An aspartate near the end of a helix sits at the heart of this site on a bacterial MOSC domain-containing protein, with a proline-rich loop just beyond it. The binder is an antibody Fv, numbered sequentially along each chain. Every structure and every effect on binding here is computed, not measured.

Target: MASVTHLHLAPLHKAGLTEVTEVLAVEGAGLEGDRYLGTTRNVTVVAKGELDEAADRLGYPIPAGATRRNITVDADRLPRTTGALIHLGEAVLSVWRDCPPCERMYQTVGPGAREALEGRAGIAAQVVKGGLIRVGDPVRFEPDPGDM

Starting design: VH: EVQLQESGPSLVKPSQTLSLTCSVTGDSVTSKARSWIRKFPGNKLEYMGYISFLGGTYYHPSLKSRISITRDTSKNQYYLQLNSVTTEDTATYYCASGTLIVWGAGTTVTVSS VL: DIVLTQSPATLSVTPGDSVSLSCRASQSVSTELHWYQQKSHESPRLLIKYASKLQSGIPSRFSGSGSGTDFTLSINSVETEDFGMYFCQQLYFPDMTFGGGTKLEIK

Backbone model:
């Protein structure tokens, strides 16, 4: 069973990310306390297993905060099919698309990161059911990648 | 299954260059970072450095002036060279992949006159 | 530079005992910490990755916990094959530092 391991928000009046232990997901809007709240498809999720594969290519680790993604989960893979569902505690997200690594992520992670993180840098999603998400909460995919 | 196997001399004289080979099977040598680690008498482990999947290298600062890690994709091998060895370089040398999940069996090198 | 301090240096136990091994980092390494076992005449074997994730093929009597600076490897009901050296290793900083090891030996 996968679980939520890290939560990061980009607060309105600060340049950096803030690590938190819980966050309210707001249906149709995003994460409360995140500056992108109220935009579409604005919640980002990354899988620790995909980051670990990238780290194996790089030779150095990728800490959760370095990805600049909101939600880090300890799953091996994320679904990338548009409309796939991710259950995170009380909330449900619907996958929109793959998030390619960006220049800011490349600068934070280190040399070779763009190439290593292609297809492994997370996804963007929309909150389709609101609710509380906490570090340690269970994560479930619909459809489950292992059942396909 | 990925396997890593070290090869090279078991005895090297002081001031010489230590040269070791890691042969990789079950995977391309360029698919992951390839590392060298050594274990001294007394069970202390030292991370020596790596060559990344793109060929960039990192060397531990204590070895920076003496160490070289290279690879040969046609032979599916990567290499350690450690120059100007002393008796303090006596250790078991391991090759390892990625973030050190897969290790070779190790090869013991003694530096002695 | 990051230092990992393992304690105790030696732990003498009887098979069937449950034990905990400590690894303390001089600076936070988040959850970027691995645990290895090395038995006599063998290469290191990964037991726990990223502080708490049990490596495939490792018995469930092994578990890991902790984050930041304080980490624990636990062995519930030690078996005779568990005697040997145990190392922690941080992956947060590029120097990829190892701890000095804990020797688990039969009492």
């Amino acid at each position: 069973m996968a679980s939520v391991t890290h939560l990061h928000l980009a607060p309105l009046h600060k340049a950096g990310l803030t690590e938190v232990t819980e966050v309210l997901a707001v249906e149709g809007a995003g994460l409360e306390g995140d500056r992108y709240l109220g935009t579409t498809r604005n919640v980002t999720v990354v899988a620790k297993g995909e980051l670990d594969e990238a780290a194996d290519r790089l030779g150095y680790p990728i800490p959760a905060g370095a990805t600049r993604r909101n939600i880090t989960v300890d799953a091996d893979r994320l679904p990338r099919t548009t409309g796939a569902l991710i259950h995170l505690g009380e909330a449900v997200l619907s996958v929109w698309r793959d998030c390619p690594p960006c220049e800011r992520m490349y600068q934070t992670v280190g040399p070779g990161a763009r190439e290593a993180l292609e297809g492994r840098a997370g996804i963007a999603a929309q909150v389709v059911k609101g609710g509380l998400i906490r570090v340690g909460d269970p994560v479930r995919f619909e459809p489950d990648p292992g059942d396909m | 299954e990925v396997q890593l196997q070290e090869s090279g001399p078991s005895l090297v004289k002081p001031s010489q260059t230590l040269s070791l080979t890691c042969s990789v099977t079950g995977d391309s040598v360029t698919s992951k970072a390839r590392s060298w680690i050594r274990k001294f008498p007394g069970n202390k482990l030292e991370y020596m450095g790596y060559i990344s999947f793109l060929g960039g290298t990192y060397y531990h600062p204590s070895l920076k002036s003496r160490i070289s890690i290279t690879r040969d994709t046609s032979k599916n091998q990567y290499y350690l060279q450690l120059n100007s060895v002393t008796t303090e370089d006596t250790a078991t040398y391991y090759c390892a992949s990625g973030t050190l999940i897969v290790w070779g069996a190790g090869t013991t090198v003694t530096v002695s006159s | 530079d990051i230092v990992l301090t393992q304690s105790p240096a030696t732990l003498s136990v009887t098979p069937g005992d449950s034990v905990s091994l400590s690894c303390r980092a001089s600076q936070s390494v988040s959850t970027e910490l691995h645990w290895y076992q090395q038995k006599s005449h063998e290469s290191p074997r990964l037991l726990i990755k990223y502080a708490s994730k049990l490596q495939s093929g490792i018995p469930s009597r092994f578990s890991g916990s902790g984050s930041g600076t304080d980490f624990t490897l636990s062995i519930n009901s030690v078996e005779t094959e568990d005697f040997g050296m145990y190392f922690c290793q941080q992956l947060y900083f590029p120097d990829m530092t190892f701890g000095g090891g804990t020797k688990l030996e039969i009492k």

That aspartate is the target's D56. Heavy-chain K32, A33 and T99 gather around it, while heavy-chain F53 lies against target R57, L58, E115 and A116. The light chain meets target K48, D52, P61 and P63. The starting design is our first lead.

## Design 1: Heavy-chain 54, light-chain 96

What happens with heavy-chain L to G at position 54 and light-chain M to W at position 96?

Prediction: The pair weakens binding. In CDR-L3, tryptophan rests against target G59, Y60 and P61, where methionine only grazed G59. In CDR-H2, however, glycine gives up leucine's packing on target E115. That loss may outweigh the gain, or tryptophan may be too bulky.

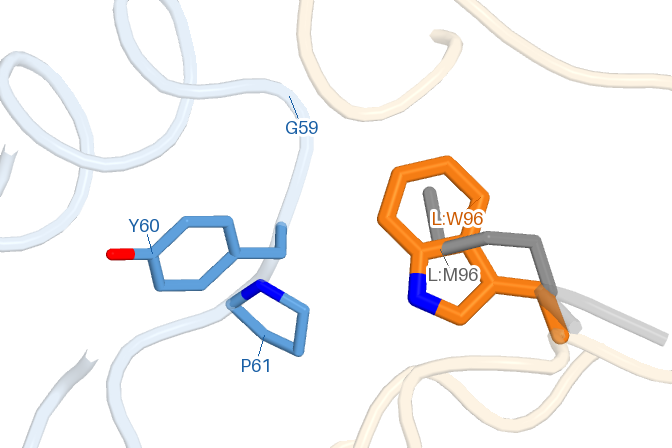
Light-chain M to W at position 96 beside target G59, Y60 and P61, with the old side chain gray, the new one orange and target residues blue. Dashes in these pictures mark polar contacts in a single prediction; the discussion ignores those that don't recur across predictions.

## Design 2: Heavy-chain 56, light-chain 96

What about heavy-chain G to Y at position 56 with light-chain M to F at position 96?

Prediction: This design comes out ahead and becomes the current lead. The tyrosine brushes target G112, where glycine had no stable contact, and the phenylalanine lightly touches target P61 as well as G59. Rings suit exposed glycine and proline surfaces, though such faint contacts explain the gain only partly.

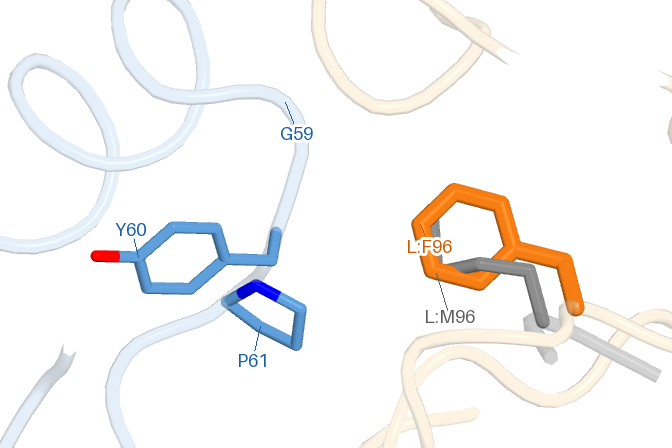
Light-chain M to F at position 96, with target G59, Y60 and P61.

## Design 3: Heavy-chain 32, 52 and 54, light-chain 50

How do heavy-chain K to G at position 32, S to Y at 52 and L to I at 54 fare alongside light-chain Y to W at 50?

Prediction: They are very damaging, and the model cannot place the antibody reliably. In the current lead, these positions touch target D56 and R57, L58, E115, and D52, respectively. Crowding where the small serine meets L58 is one possible cause.

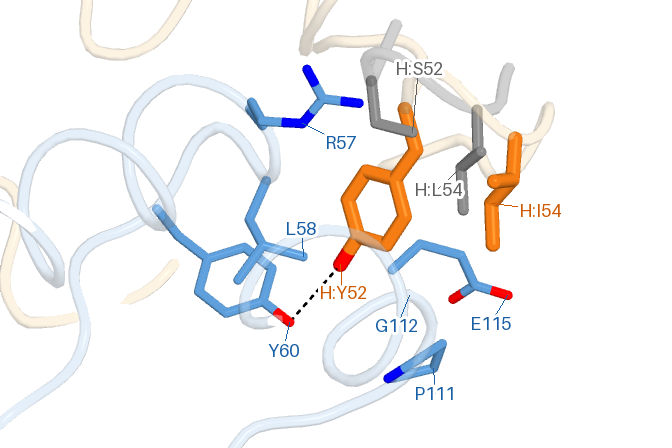
Heavy-chain S to Y at position 52 and L to I at 54, with target R57, L58, Y60, P111, G112 and E115.

## Design 4: Light-chain 31 and 32

What follows from light-chain T to E at position 31 and E to F at 32, both in CDR-L1?

Prediction: The mutations are tolerated, with no clear change, so the current lead stays. Phenylalanine trades a faint contact with target K48 for packing on P61 and P63, while the new glutamate just reaches target H6. Light-chain Y50 and F96 also settle onto the target's loop, yet the extra contacts bring no evident benefit.

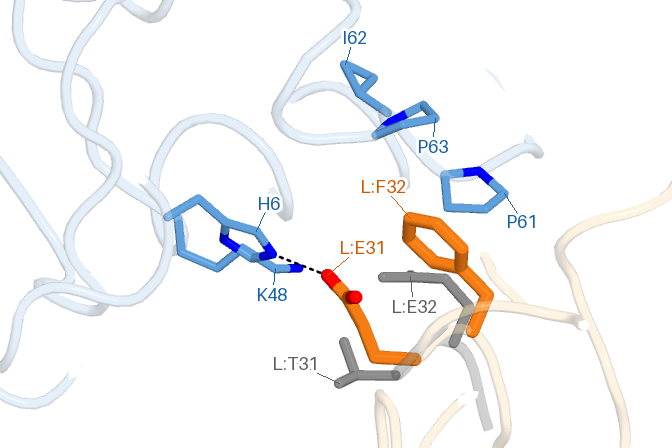
Light-chain E to F at position 32 and T to E at 31, with target H6, K48, P61, I62 and P63.

## Design 5: Heavy-chain 54, light-chain 50 and 53

What if heavy-chain L to R at position 54 joins light-chain Y to A at 50 and K to N at 53?

Prediction: Expect a much weaker binder. Arginine keeps the packing on target E115 and adds a salt bridge, and light-chain K49 gains one with target D52. But alanine loses tyrosine's packing on D52, and asparagine loses lysine's slight contact with target D52 and D74. The new charge pairs apparently cannot make up for these CDR-L2 losses.

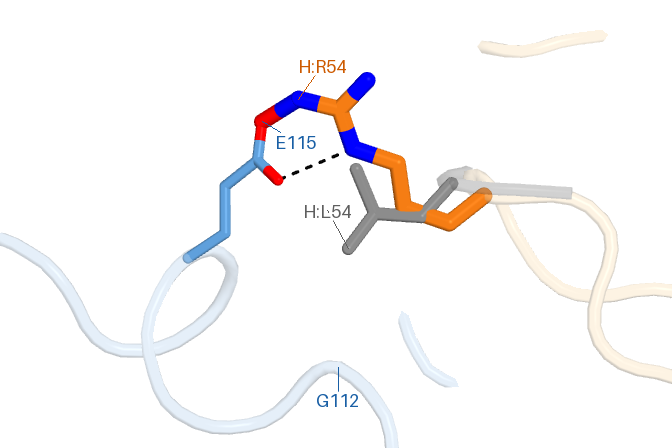
Heavy-chain L to R at position 54, with target G112 and E115.

## Design 6: Heavy-chain 32, 33 and 56, light-chain 32

Where do heavy-chain K to Y at position 32, A to G at 33 and Y to F at 56 take us, together with light-chain E to Y at 32?

Prediction: The design comes out far behind. Heavy-chain Y32 presses on target D56 and R57, heavy-chain F56 on target P111 and G112, and light-chain Y32 on target P63, all fuller contacts than before. Heavy-chain G33 keeps the backbone hydrogen bonds to target D56 and R57, but heavy-chain Y50 leaves target G59. The contacts hardly explain the drop; glycine may loosen CDR-H1.

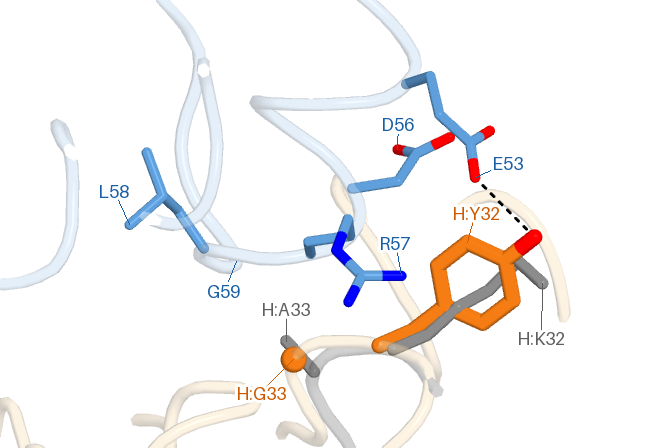
Heavy-chain A to G at position 33 and K to Y at 32, with target E53, D56, R57, L58 and G59.

## Design 7: Heavy-chain 56 and 98

What do heavy-chain Y to E at position 56 and G to L at 98 do?

Prediction: They weaken binding sharply, leaving no dependable binding mode. The CDR-H3 glycine sits just within reach of target D56, so leucine may lack room. Glutamate also puts a charge where tyrosine skimmed target G112, not far from the acidic E115.

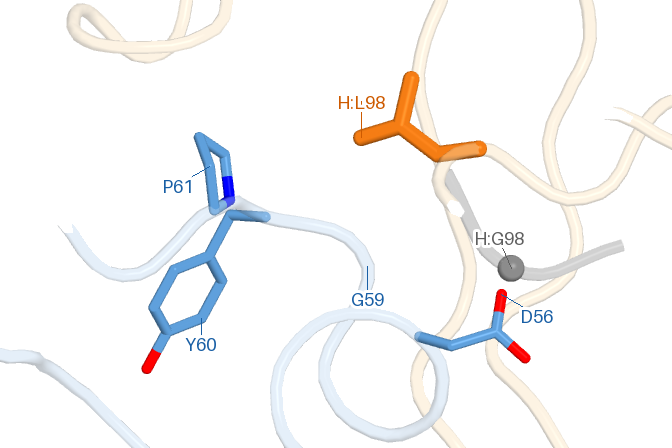
Heavy-chain G to L at position 98, with target D56, G59, Y60 and P61.

## Design 8: Heavy-chain 50 and 52, light-chain 53

How does the antibody respond to heavy-chain Y to D at position 50, S to W at 52 and light-chain K to A at 53?

Prediction: The combination is highly damaging, and the antibody docks differently. Position 52 leaves target L58 for Y106, Q107, G110 and P111. The aspartate only grazes target P111, whereas tyrosine covered G59, and the alanine makes no lasting contact. Tryptophan may not fit the original arrangement.

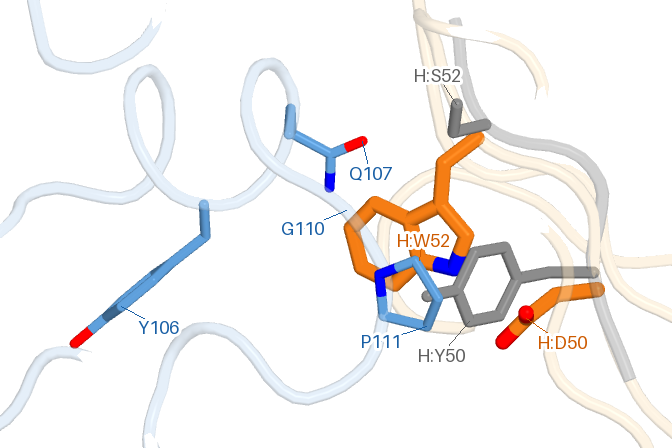
Heavy-chain S to W at position 52 and Y to D at 50, with target Y106, Q107, G110 and P111 and the old binder laid onto the new pose.

## Design 9: Heavy-chain 32, 33 and 52

What comes of heavy-chain K to N at position 32, A to Y at 33 and S to F at 52?

Prediction: This is expected to be a far weaker binder, and its placement is uncertain. In the current lead, heavy-chain A33 bonds backbone to backbone with target D56 and R57, and S52 lies against target L58. Two rings here could block that close approach.

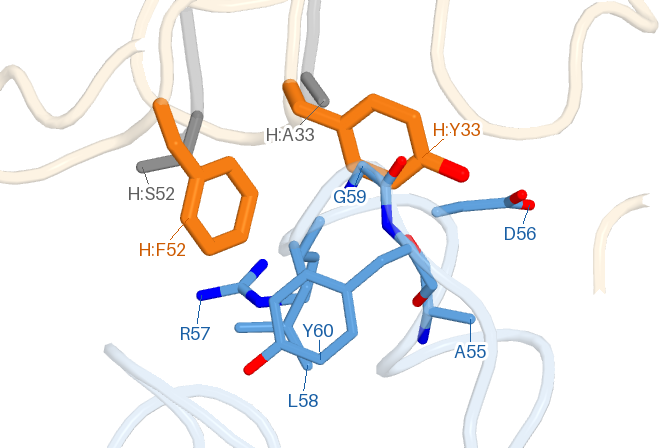
Heavy-chain A to Y at position 33 and S to F at 52, laid onto the earlier design's pose, with target A55, D56, R57, L58, G59 and Y60.

## Design 10: Heavy-chain 53, light-chain 91

What is the effect of heavy-chain F to Y at position 53 with light-chain L to E at 91?

Prediction: Binding weakens greatly, and no convincing complex emerges. Tyrosine adds a hydroxyl to a ring nestled among target R57, L58, E115 and A116. Glutamate brings charge to leucine's light, nonpolar contact with target P61. Either could be responsible.

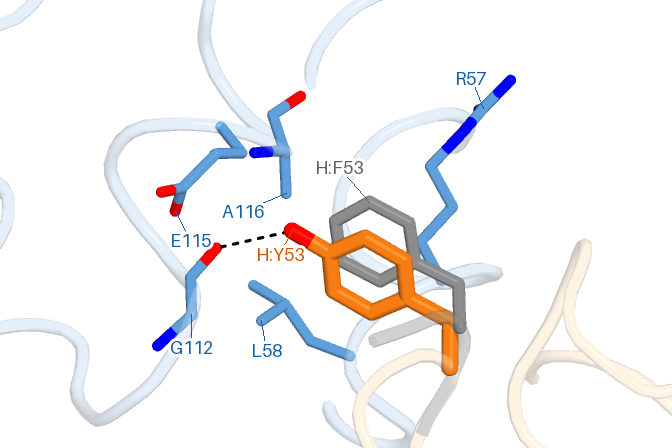
Heavy-chain F to Y at position 53, with target R57, L58, G112, E115 and A116.

## Design 11: Heavy-chain 53, light-chain 96

And heavy-chain F to Y at position 53 with light-chain F to V at 96?

Prediction: This pair lands well behind the current lead. Tyrosine keeps the backbone bond to target R57 and adds hydrogen bonds to the backbone of target G112 and A116, but loses L58. The shorter valine drops the contacts with target G59 and P61. Both designs with this tyrosine suggest a preference for phenylalanine, though neither isolates it.

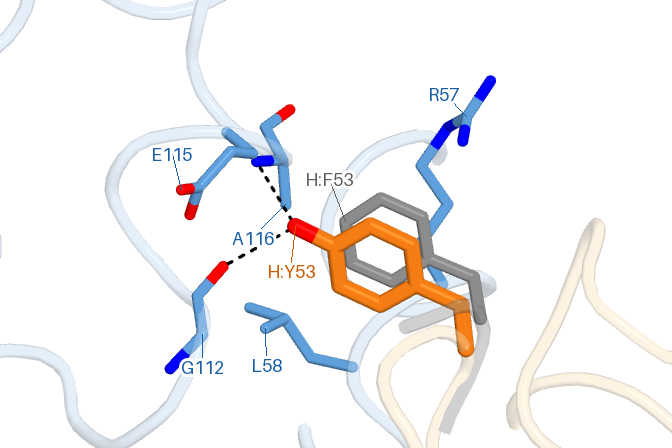
Heavy-chain F to Y at position 53, shown among target R57, L58, G112, E115 and A116.

## Design 12: Heavy-chain 32, 99 and 100, light-chain 32

How do heavy-chain K to Y at position 32, T to V at 99 and L to Q at 100 combine with light-chain E to F at 32?

Prediction: The set is advantageous, and all four mutations enter the current lead. In CDR-H3, valine gives up threonine's side-chain hydrogen bond to target D56, keeps the backbone one, and extends its packing from target A55 to G59 and Y60. Heavy-chain Y32 and I101 now rest on D56, and light-chain F32 on target P63. Neither residue at position 100 holds a contact. Broader nonpolar packing plausibly helps, but no mutation earns the credit alone.

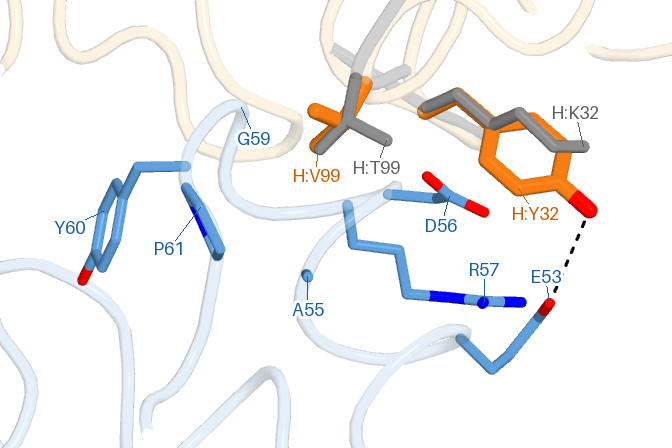
Heavy-chain T to V at position 99 and K to Y at 32, with target E53, A55, D56, R57, G59, Y60 and P61.

## Design 13: Heavy-chain 52 and 53, light-chain 50

What about heavy-chain S to R at position 52 and F to I at 53, plus light-chain Y to R at 50?

Prediction: These are severely damaging, with no trustworthy docking. They remove the heavy-chain ring against target R57, E115 and A116, and the light-chain ring against target K48, D52 and P61. Arginine also enlarges the serine beside target L58, where crowding is again plausible.

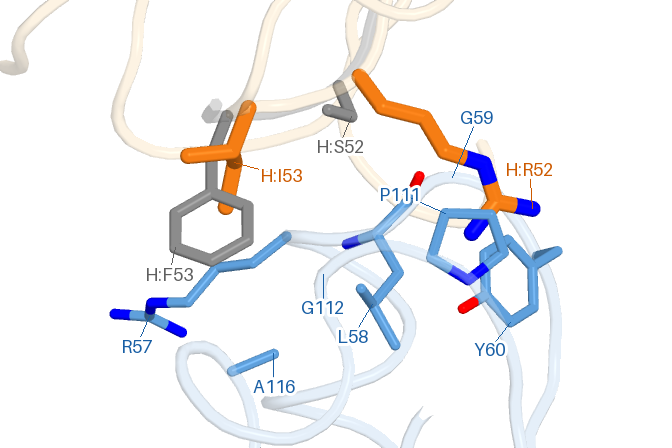
Heavy-chain F to I at position 53 and S to R at 52, laid onto the earlier design's pose, with target R57, L58, G59, Y60, P111, G112 and A116.

## Design 14: Heavy-chain 32 and 101, light-chain 31

What happens with heavy-chain Y to K at position 32, I to K at 101 and light-chain T to E at 31?

Prediction: They strengthen binding, giving a new lead. Heavy-chain K101 keeps isoleucine's packing on target D56 and adds salt bridges to D52 and D56, while the restored K32 packs on D56 as tyrosine did. Light-chain E31 pairs with target K48, where threonine had no stable contact, and light-chain K49 gains a salt bridge to target D52. Matching the helix's charges probably outweighs the packing that heavy-chain V99 loses on target A55 and light-chain F96 on target P61.

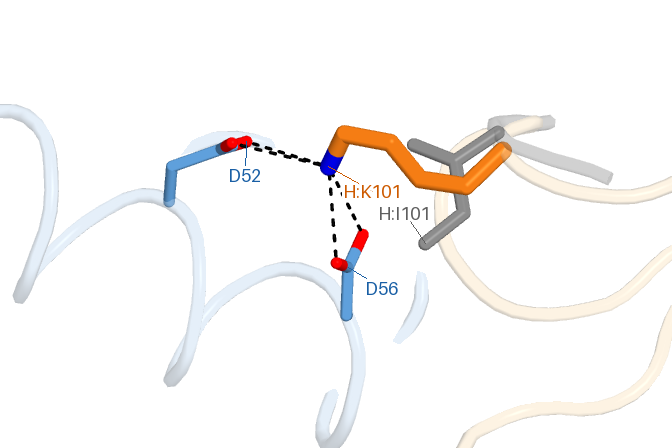
Heavy-chain I to K at position 101, with target D52 and D56.

## The resulting antibody

Design 14 is the best overall, with a confidently modelled interface, and is expected to be a much stronger binder than the start. It carries heavy-chain Y56, V99, Q100 and K101, and light-chain E31, F32 and F96.

Final design: VH: EVQLQESGPSLVKPSQTLSLTCSVTGDSVTSKARSWIRKFPGNKLEYMGYISFLGYTYYHPSLKSRISITRDTSKNQYYLQLNSVTTEDTATYYCASGVQKVWGAGTTVTVSS VL: DIVLTQSPATLSVTPGDSVSLSCRASQSVSEFLHWYQQKSHESPRLLIKYASKLQSGIPSRFSGSGSGTDFTLSINSVETEDFGMYFCQQLYFPDFTFGGGTKLEIK

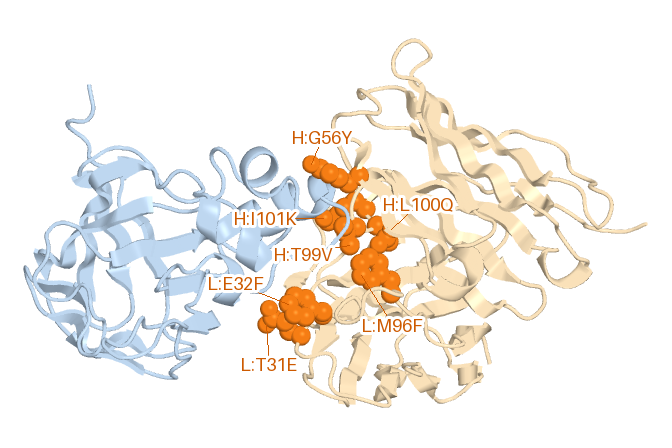
The whole final complex, with the target pale blue, the binder pale orange and side chains that differ from the start as orange spheres.

## What this target wants

Along the target's helix, the predictions favor complementary charge: lysines at heavy-chain 101 and light-chain 49 for its aspartates, and glutamate at light-chain 31 for target K48. Heavy-chain A33, F53 and V99 anchor the helix end through backbone hydrogen bonds to target D56 and R57.

Across the target's loop from G59 to P63, they favor aromatic or nonpolar side chains: heavy-chain Y50 and V99, and light-chain F32, Y50, L91 and F96. Heavy-chain F53, L54 and Y56 cover the neighboring patch around target P111, E115 and A116.

They disfavor bulk at heavy-chain 33, 52 and 98, and replacing heavy-chain F53, L54 or either chain's Y50. Since these mutations always came with others, each warning is an inference.